Scientist: The target is ornithine carbamoyltransferase from Bartonella, possibly only one domain of it: MQLGYSETIADTARVLSRFVDIVILRTTKHQRMLELAQYAQIPVINALTDDTHPCQILADILTYEEHRGPITGKILAWLGDGNNVLHSLIEAAALFGFHLHVATPKGSEPQEQFLHWARERGAYLTLTHKSSKSSSRC
The starting antibody has a heavy chain (HC) and a light chain (LC), each numbered sequentially: VH: EVQLQQFGAELVKPGASVKISCKASGYTFTDYYMDWVKQSHGKSLEWIGDIDPGNGETVYNQKFKGKATLTVDKSSSTAYMELRSLTSEDTAIYYCARNIHMSFDHWGQGTSVTVSS VL: DIVMTQSPSSLSVSAGEKVTMSCKSSQSLVLFFFPFPYVAWYQQKPGQPPKLLISGFLRRQSGVPDRFTGSGSGTDFTLTISSVQAEDLAVYYCQNLDVDNTTFGAGTKLELK

Computed backbone of the complex, before any changes:
């Protein structure tokens, strides 16, 4: 399933900006990332593939806190395939106290050991699957 | 501490307009949308609309287009709602509320508007 | 407009009892690539403004007792109070979180026997 659909990229950005504080997007579709970031009123971070180091997420969190205040209690959304960066973000949710909403395709879910570890420490994690057949007009 | 200060009562005549205020404190005024909600006596809540204090952009419930006008004064951290062409159906309590992720986490105490001849 | 239908309109219970109340939306509350439960719950006591209990994503607000729990998805949402206390006597409202036209249910009044 692709992020957005025609004029819905601007609608997607507007809606995401009202529901979450940061979007972390794993996509090879650079133009769509630029369009989402153009319309979003919240940070949109590209977490493309294994080139993104887990330390980069920690740096992004620190940068957010320097400019936007504490991340505790904020809502972060991860969109895309799970990887080691997502696992680091799950651990950070427990350590920094933010809510992490994770949307992955089926078969790309985060590993249970990281979910278990974080939930035992009070992390607020919401997991969903992106449907490849989902209609975008709701 | 987040506070939204509203004044308690306005008595107005039919056909007139009223402008009610909501002064915000304890947070950065321009970081959050401000919403307005109507509650008629003994009734549920009706959303009127919201405003982005950073740029003044508004979204209105269709029912209130032409009835309500939302504005802000950034220098005083105050949101305003003007209701025009008042009728008895406009008699209600009007709340301002701070919007966080479309939920309203802080509310003013409300301004009671009574429309009577 | 999305209509939010709350039931029952009133409940009378003894202290310590478990209470559930229903909120049904006329359309599925789903963002087109996030199937979120887009319902918030408020408590309103006489003479006071509403107070947010459960925000979107079924998150309990800070300072709200653990006995308050939101659940549901799609069109069917539930607020549960696991052991009612005297201070819980209020009217409870649900809200859909439509960014263009949020609407509220008519409320459920909770009374103590």
């Amino acid at each position: 399933m692709q992020l957005g659909y025609s004029e819905t990229i601007a609608d997607t950005a507007r809606v995401l900006s009202r529901f979450v504080d940061i979007v972390i997007l794993r996509t090879t579709k650079h133009q769509r990332m630029l369009e989402l970031a153009q319309y979003a009123q919240i940070p949109v971070i590209n977490a493309l593939t294994d080139d993104t180091h887990p330390c980069q997420i920690l740096a992004d969190i620190l940068t957010y806190e320097e400019h936007r205040g504490p991340i505790t209690g904020k809502i972060l959304a991860w969109l895309g395939d799970g990887n080691n960066v997502l696992h680091s973000l799950i651990e950070a949710a427990a350590l920094f106290g933010f809510h992490l909403h994770v949307a992955t395709p089926k078969g790309s879910e985060p590993q249970e050991q990281f979910l278990h570890w974080a939930r035992e420490r009070g992390a607020y994690l919401t997991l969903t699957h992106k449907s490849s057949k989902s209609s975008s007009r709701c | 501490e987040v506070q939204l200060q509203q004044f308690g009562a306005e008595l107005v005549k039919p056909g007139a307009s009223v402008k009610i205020s909501c002064k915000a404190s304890g947070y950065t005024f321009t970081d959050y949308y401000m919403d307005w909600v109507k509650q008629s006596h003994g009734k549920s809540l009706e959303w009127i609309g919201d405003i982005d204090p950073g740029n003044g952009e508004t979204v209105y419930n269709q029912k209130f287009k032409g009835k309500a006008t939302l504005t802000v004064d950034k220098s005083s951290s105050t949101a305003y709602m003007e209701l025009r062409s008042l009728t008895s159906e406009d008699t209600a309590i009007y709340y301002c509320a701070r919007n966080i992720h479309m939920s309203f986490d802080h509310w003013g105490q409300g301004t009671s508007v009574t429309v009577s001849s | 407009d999305i209509v939010m239908t709350q039931s029952p309109s009133s409940l009378s219970v003894s202290a310590g009892e478990k209470v559930t109340m229903s909120c049904k939306s006329s359309q599925s509350l789903v963002l087109f690539f996030f199937p979120f439960p887009y319902v918030a719950w408020y408590q309103q006591k006489p003479g006071q403004p509403p107070k947010l209990l459960i925000s979107g994503f079924l998150r309990r607000q800070s300072g709200v007792p653990d006995r308050f729990t939101g659940s549901g998805s799609g069109t069917d949402f539930t607020l549960t109070i696991s052991s009612v206390q005297a201070e819980d006597l209020a009217v409870y409202y649900c809200q859909n979180l439509d960014v263009d036209n949020t609407t509220f249910g008519a409320g459920t009044k909770l009374e103590l026997k």
Every structure here, and every rise, fall or tie in binding, is a computer's estimate, not a measurement. The first mutation is LC L31I. Leu31 sits in CDR-L1 and packs against the target's Val15. Does a branched side chain of the same size change anything?

Colleague: Predicted binding is essentially unchanged, so the starting antibody stays the working design. The modelled pose shifts, and Ile31 touches target Phe19 as well as Val15. One greasy side chain replaces another of equal size, which probably explains the small effect.

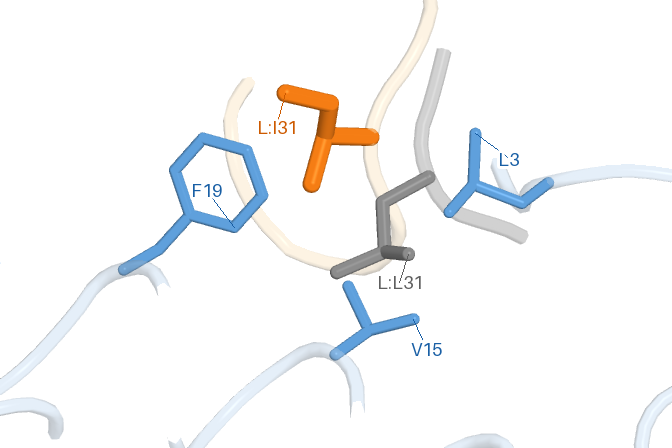
LC L31I in close-up, with the old side chain in gray, the new one in orange, and target Leu3, Val15 and Phe19 in blue. Each close-up shows one of several predicted models, with close polar atoms joined by dashes; the text follows the consensus of the predictions, so the two can differ.

Scientist: The next mutant pairs LC F36M with LC D100E. Phe36, in CDR-L1, packs on target His101. Asp100, in CDR-L3, forms a salt bridge with target Arg14. Both changes look conservative.

Colleague: The mutant is less likely to bind, by the model, and the working design stays as it was. Neither new residue gets a placement reliable enough to read contacts from. Glutamate keeps the negative charge but is longer, and methionine loses the aromatic ring, so either could disturb the fit. The pair doesn't say which matters.

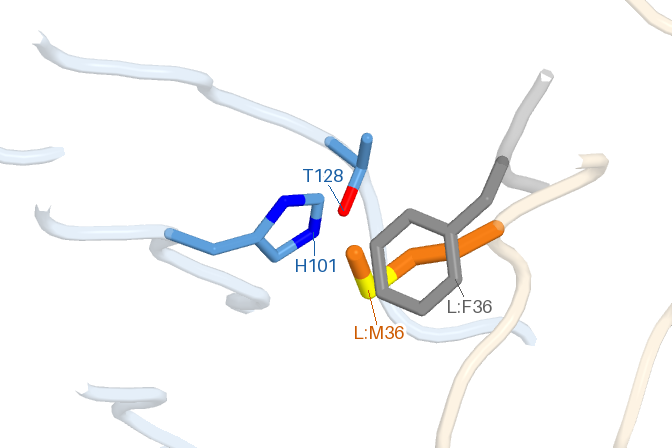
LC F36M in close-up, with target His101 and Thr128.

Scientist: Now LC F34R and LC Y38R, both in CDR-L1. Phe34 packs on target Leu16, Leu79, His101 and Ala103, while Tyr38 packs on target Phe19. What happens when both aromatics become arginine?

Colleague: Computed binding goes down sharply, and the mutations are dropped. The model can't settle on a pose for either arginine. The likely reason is charge: these positions face mostly greasy target residues, which offer a positive side chain little in return. The two effects can't be separated.

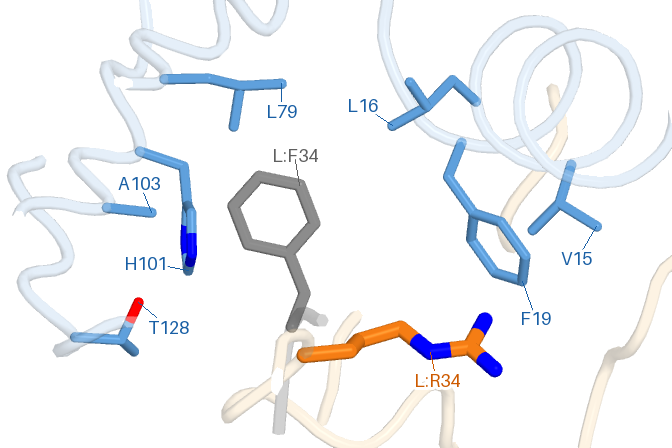
LC F34R, laid onto the earlier design's pose, with target Val15, Leu16, Phe19, Leu79, His101, Ala103 and Thr128.

Scientist: A triple mutant follows: HC N99S, LC L31M and LC F36I. HC Asn99, in CDR-H3, only grazes target Arg18. LC Leu31 packs on target Val15, and LC Phe36 on target His101.

Colleague: It underperforms in silico by a wide margin, so the working design is still the starting antibody. None of the new side chains is placed with confidence, so the contacts explain little. Phe36 has now been replaced by methionine and by isoleucine, each time in a losing mutant. That hints that the ring matters there, though other mutations came along both times.

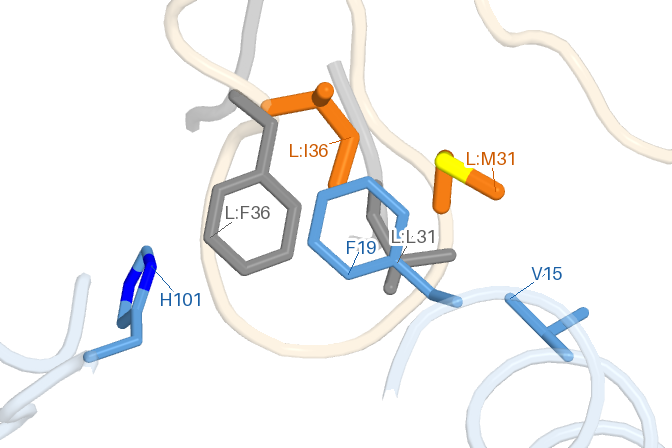
LC L31M and F36I in close-up, with target Val15, Phe19 and His101.

Scientist: Next, LC F33G with LC R59I. Phe33, in CDR-L1, packs on target Thr12. Arg59, in CDR-L2, packs on target His99 and Tyr124.

Colleague: Predicted binding is improved, and this mutant becomes the working design. The pose shifts. Gly33 merely skims target Lys130, while Ile59 packs on target Ile75 and His99. Nearby, LC Leu29 gains target Phe19, Leu31 gains Leu16 and Phe32 gains Leu79, but Phe34 gives up Leu16, Leu79 and His101. An uncharged isoleucine plausibly suits target Ile75 better than arginine does, but the gain belongs to the pair.

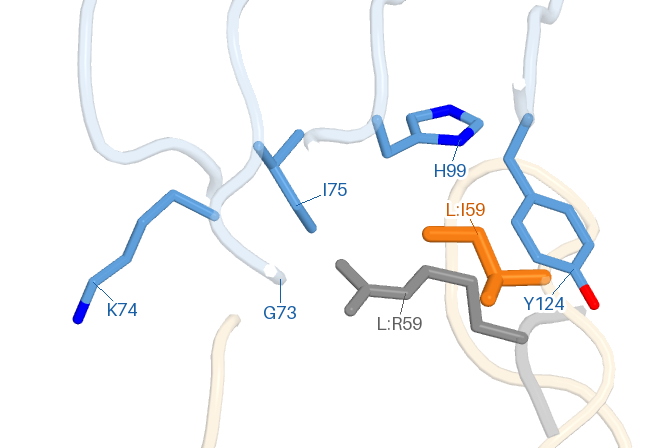
LC R59I in close-up, with target Gly73, Lys74, Ile75, His99 and Tyr124.

Scientist: On that design, the mutations are LC V30Y and LC F32L, again in CDR-L1. Val30 has no lasting contact with the target. Phe32 packs on target Thr12, Arg32, Leu36 and Leu79.

Colleague: This mutant outperforms the working design in silico and replaces it. The contacts don't explain why: Tyr30 comes only marginally near target Gly4, Leu32 keeps just Thr12, and LC Tyr38 loses its packing on target Phe19. Perhaps the smaller leucine is easier to accommodate, but nothing here tests that.

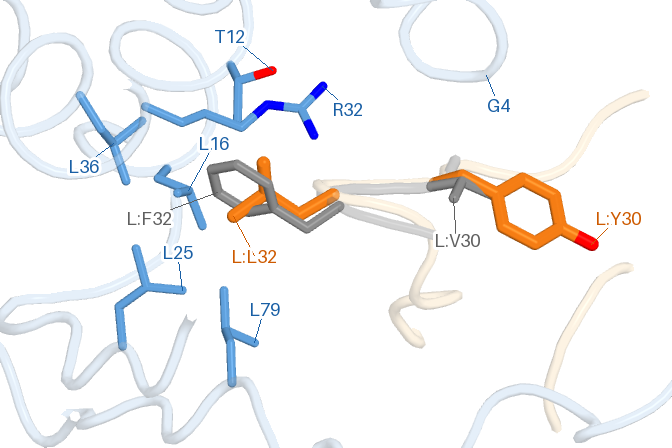
LC V30Y and F32L in close-up, with target Gly4, Thr12, Leu16, Leu25, Arg32, Leu36 and Leu79.

Scientist: Then HC H101N and LC P37T. HC His101, in CDR-H3, packs on target Phe19, Val20 and Ile75 and hydrogen-bonds to target Asp21. LC Pro37, in CDR-L1, packs on target His101.

Colleague: The model sees no real difference, and the working design stays. HC Asn101 loses Val20 and the bond to Asp21, but its side chain hydrogen-bonds to the backbone of target Phe19. LC Thr37 makes no steady contact. Elsewhere, LC Phe57 gains a backbone hydrogen bond to target Thr126, and LC Val99 packs on target Val15. These gains may offset the losses.

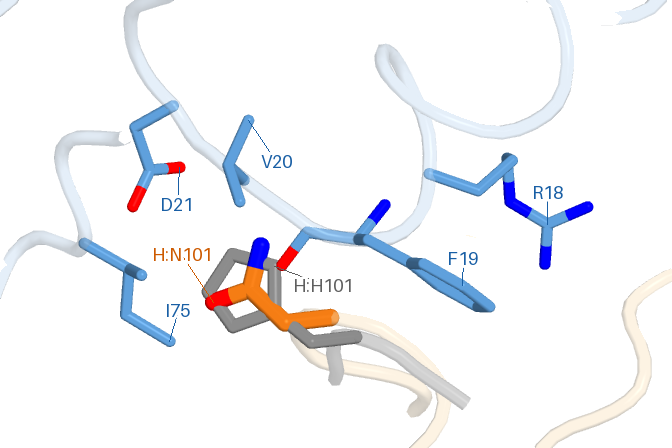
HC H101N in close-up, with target Arg18, Phe19, Val20, Asp21 and Ile75.

Scientist: What about HC M102R with LC F57Y? HC Met102, in CDR-H3, packs on target Arg18 and Phe19. LC Phe57, in CDR-L2, packs on target Phe19, Val20, Ile75 and His101.

Colleague: There is a large predicted loss, so neither mutation is kept. HC Arg102 still packs on Arg18 and Phe19, but now sets positive charge beside positive charge, a likely source of repulsion. LC Tyr57 gains a side-chain hydrogen bond to the backbone of target Phe19 and touches His99, yet no longer packs on Phe19 or His101. Its share of the loss is unknown.

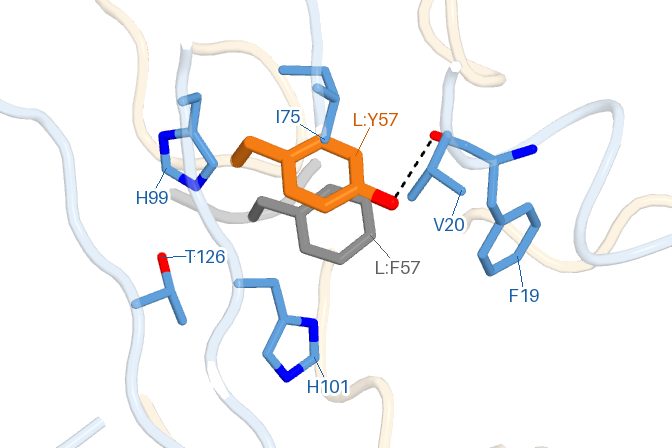
LC F57Y in close-up, with target Phe19, Val20, Ile75, His99, His101 and Thr126.

Scientist: A single mutation now: LC F34Y. In the working design, Phe34 packs on target Ala103, Thr104, Pro105 and Lys130. Does adding a hydroxyl help?

Colleague: Predicted binding is reduced, and Phe34 stays. Tyr34 keeps all those neighbours and adds target Leu79, so its own contacts look fine. However, LC Val99 loses its packing on target Arg18 and Phe19, which may cost more than the tyrosine brings.

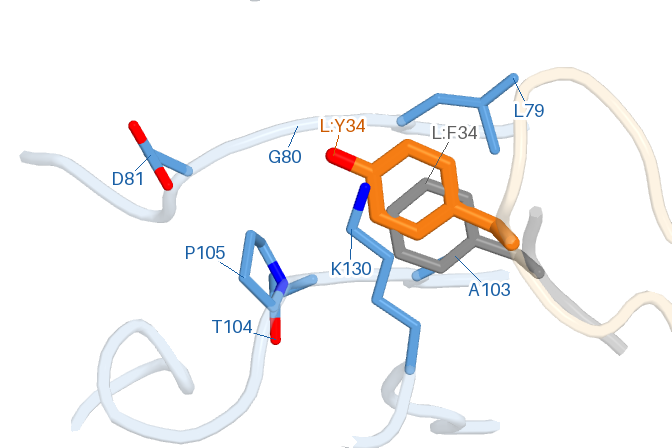
LC F34Y in close-up, with target Leu79, Gly80, Asp81, Ala103, Thr104, Pro105 and Lys130.

Scientist: Another single mutation, LC L29M. Leu29, in CDR-L1, packs on target Leu3 and Phe19.

Colleague: Computed binding holds level, so the working design doesn't change. Met29 makes no steady contact, and LC Phe36 loses target Leu79. Since little changes in the prediction, leucine's contacts at this position probably contribute little.

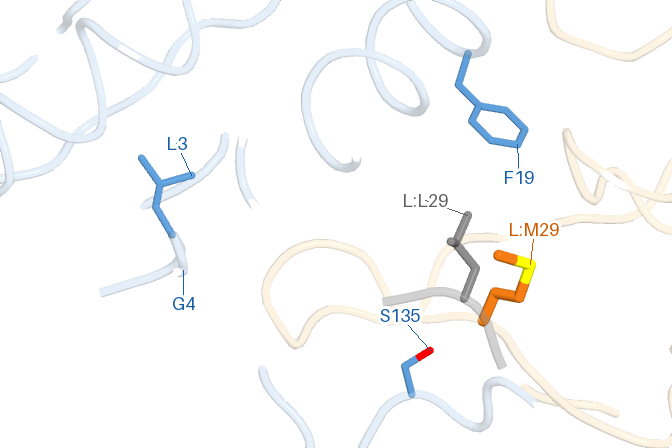
LC L29M in close-up, with target Leu3, Gly4, Phe19 and Ser135.

Scientist: The same position again, with its neighbour: LC S28A and LC L29F. Ser28 shares a backbone-to-backbone hydrogen bond with target Gly4, and Leu29 packs on target Leu3 and Phe19.

Colleague: Again the prediction is a near tie, and the mutations aren't carried forward. Ala28 only brushes target Leu3 and Gly4. Phe29 keeps Leu3 but loses Phe19, which LC Tyr38 now packs against. As with methionine, position 29 seems tolerant of a change in greasy side chain.

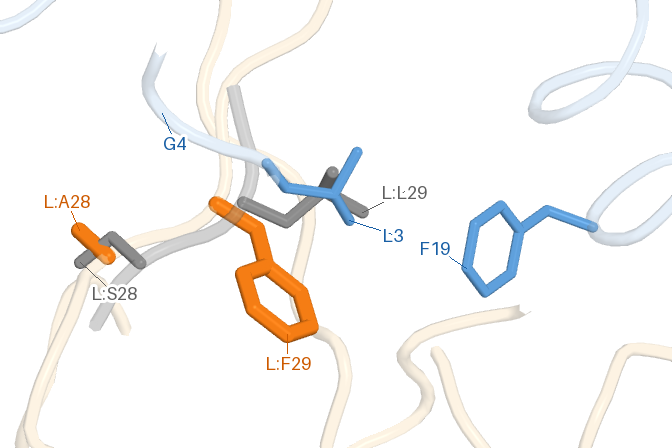
LC S28A and L29F in close-up, with target Leu3, Gly4 and Phe19.

Scientist: Now three CDR-L1 mutations together: LC L29R, LC F34Y and LC Y38L. Leu29 packs on target Leu3 and Phe19; Phe34 on target Ala103, Thr104, Pro105 and Lys130; Tyr38 is only loosely near target Phe19.

Colleague: This mutant is more likely to bind, by the model, and becomes the working design. Arg29 stays at the margin, near target Val15 and Phe19. Tyr34 keeps its neighbours and adds Leu79, Leu38 packs on Phe19, and LC Leu32 gains Leu79. F34Y alone lowers the prediction on this same background, so the gain depends on the company it keeps. Greasy Leu38 against Phe19 is a plausible contributor, but L29R can't be ruled out.

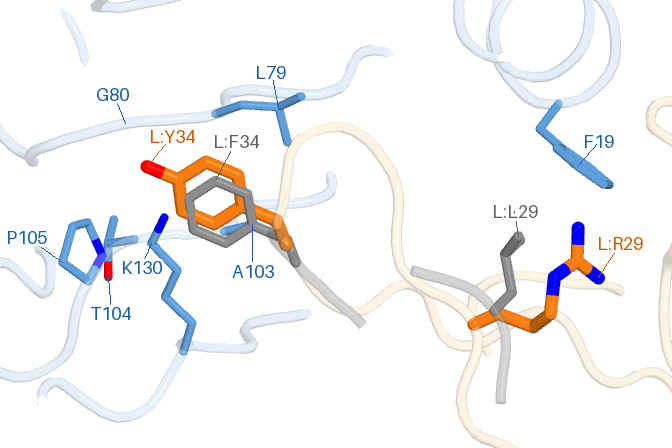
LC L29R and F34Y in close-up, with target Phe19, Leu79, Gly80, Ala103, Thr104, Pro105 and Lys130.

Scientist: Next, HC Y33E with LC P35A. HC Tyr33, in CDR-H1, packs on target Arg18. LC Pro35, in CDR-L1, packs on target Thr128 and His129, and its backbone hydrogen-bonds to Thr128. Could an acid facing Arg18 pay off?

Colleague: Predicted binding drops, so both mutations are left out. HC Glu33 does form a salt bridge with Arg18, but HC Asp50 loses its own bridge to that arginine, so the charge pairing is traded, not added. LC Ala35 keeps the backbone bond but not the packing, as its smaller size would suggest. LC Tyr30 and Gly33 both pick up target Ser131, while LC Ile59 loses a backbone hydrogen bond to target Tyr124.

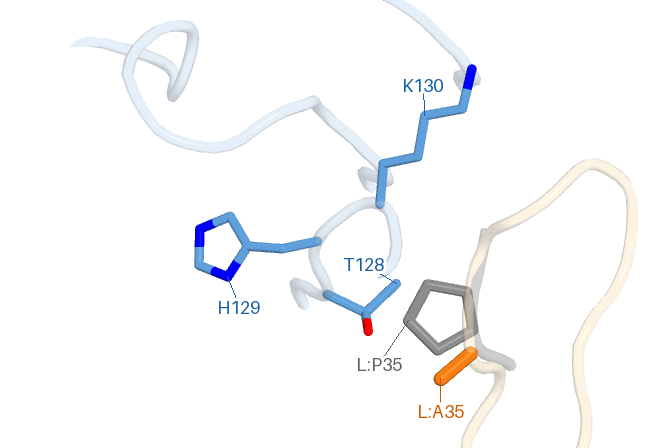
LC P35A in close-up, with target Thr128, His129 and Lys130.

Scientist: And LC P35E by itself? The old contacts are the same: Pro35 packs on target Thr128 and His129, with a backbone hydrogen bond to Thr128.

Colleague: The model predicts a gain, and P35E joins the working design. Glu35 still packs on Thr128, and its backbone now hydrogen-bonds to target His101, Thr128 and His129. That added backbone bonding is the likeliest reason, since the acid itself shows no salt bridge. Tyr30 and Gly33 again reach Ser131, but they do so in the losing P35A mutant too, so that can't be the whole story.

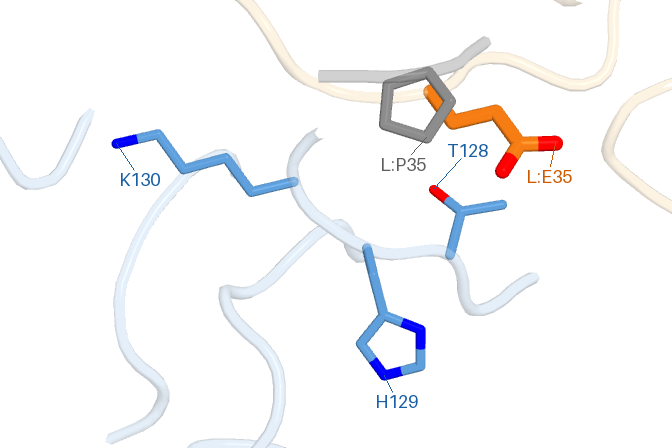
LC P35E in close-up, with target Thr128, His129 and Lys130.

Scientist: Which design comes out on top overall?

Colleague: The one that now carries P35E. Its computed binding is far above the starting antibody's, and its predicted interface is confident. The heavy chain is unchanged; the light chain carries L29R, V30Y, F32L, F33G, F34Y, P35E, Y38L and R59I. Its sequence is: VH: EVQLQQFGAELVKPGASVKISCKASGYTFTDYYMDWVKQSHGKSLEWIGDIDPGNGETVYNQKFKGKATLTVDKSSSTAYMELRSLTSEDTAIYYCARNIHMSFDHWGQGTSVTVSS VL: DIVMTQSPSSLSVSAGEKVTMSCKSSQSRYLLGYEFPLVAWYQQKPGQPPKLLISGFLIRQSGVPDRFTGSGSGTDFTLTISSVQAEDLAVYYCQNLDVDNTTFGAGTKLELK

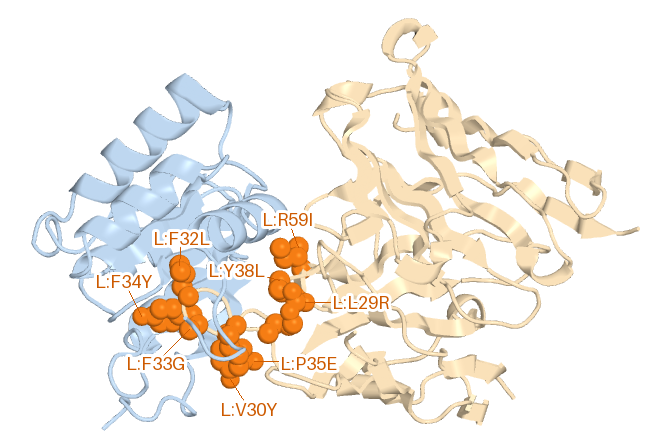
The whole final complex, with the target in pale blue, the binder in pale orange, and the side chains that differ from the start as orange spheres.

Scientist: So what does this target want from a binder?

Colleague: The predictions favor a greasy centre with acids at its edge. Target Phe19, Val20 and Ile75 form the centre, met by LC Phe57, Leu38, Leu97 and Ile59 and by HC His101 and Met102. Keep these side chains mostly greasy; HC 101 also seems to accept asparagine.

For charge, HC Asp50 pairs with target Arg18 and LC Asp100 with target Arg14. Keep both aspartates. Lengthening Asp100 or adding an acid at HC 33 appears only in losing pairs, so that advice is tentative.

In CDR-L1, LC 35 has the clearest lesson: glutamate improves the prediction on its own. LC 36 probably wants its phenylalanine. LC 34 suits an aromatic, but tyrosine helps only in the right surroundings. LC 31 tolerates isoleucine, and LC 29 is permissive.

Above all, avoid arginine facing the greasy centre or target Arg18. Mutants with it at LC 34 and 38, or at HC 102, fall furthest, though never as single changes. At the margin, as at LC 29, the model tolerates it.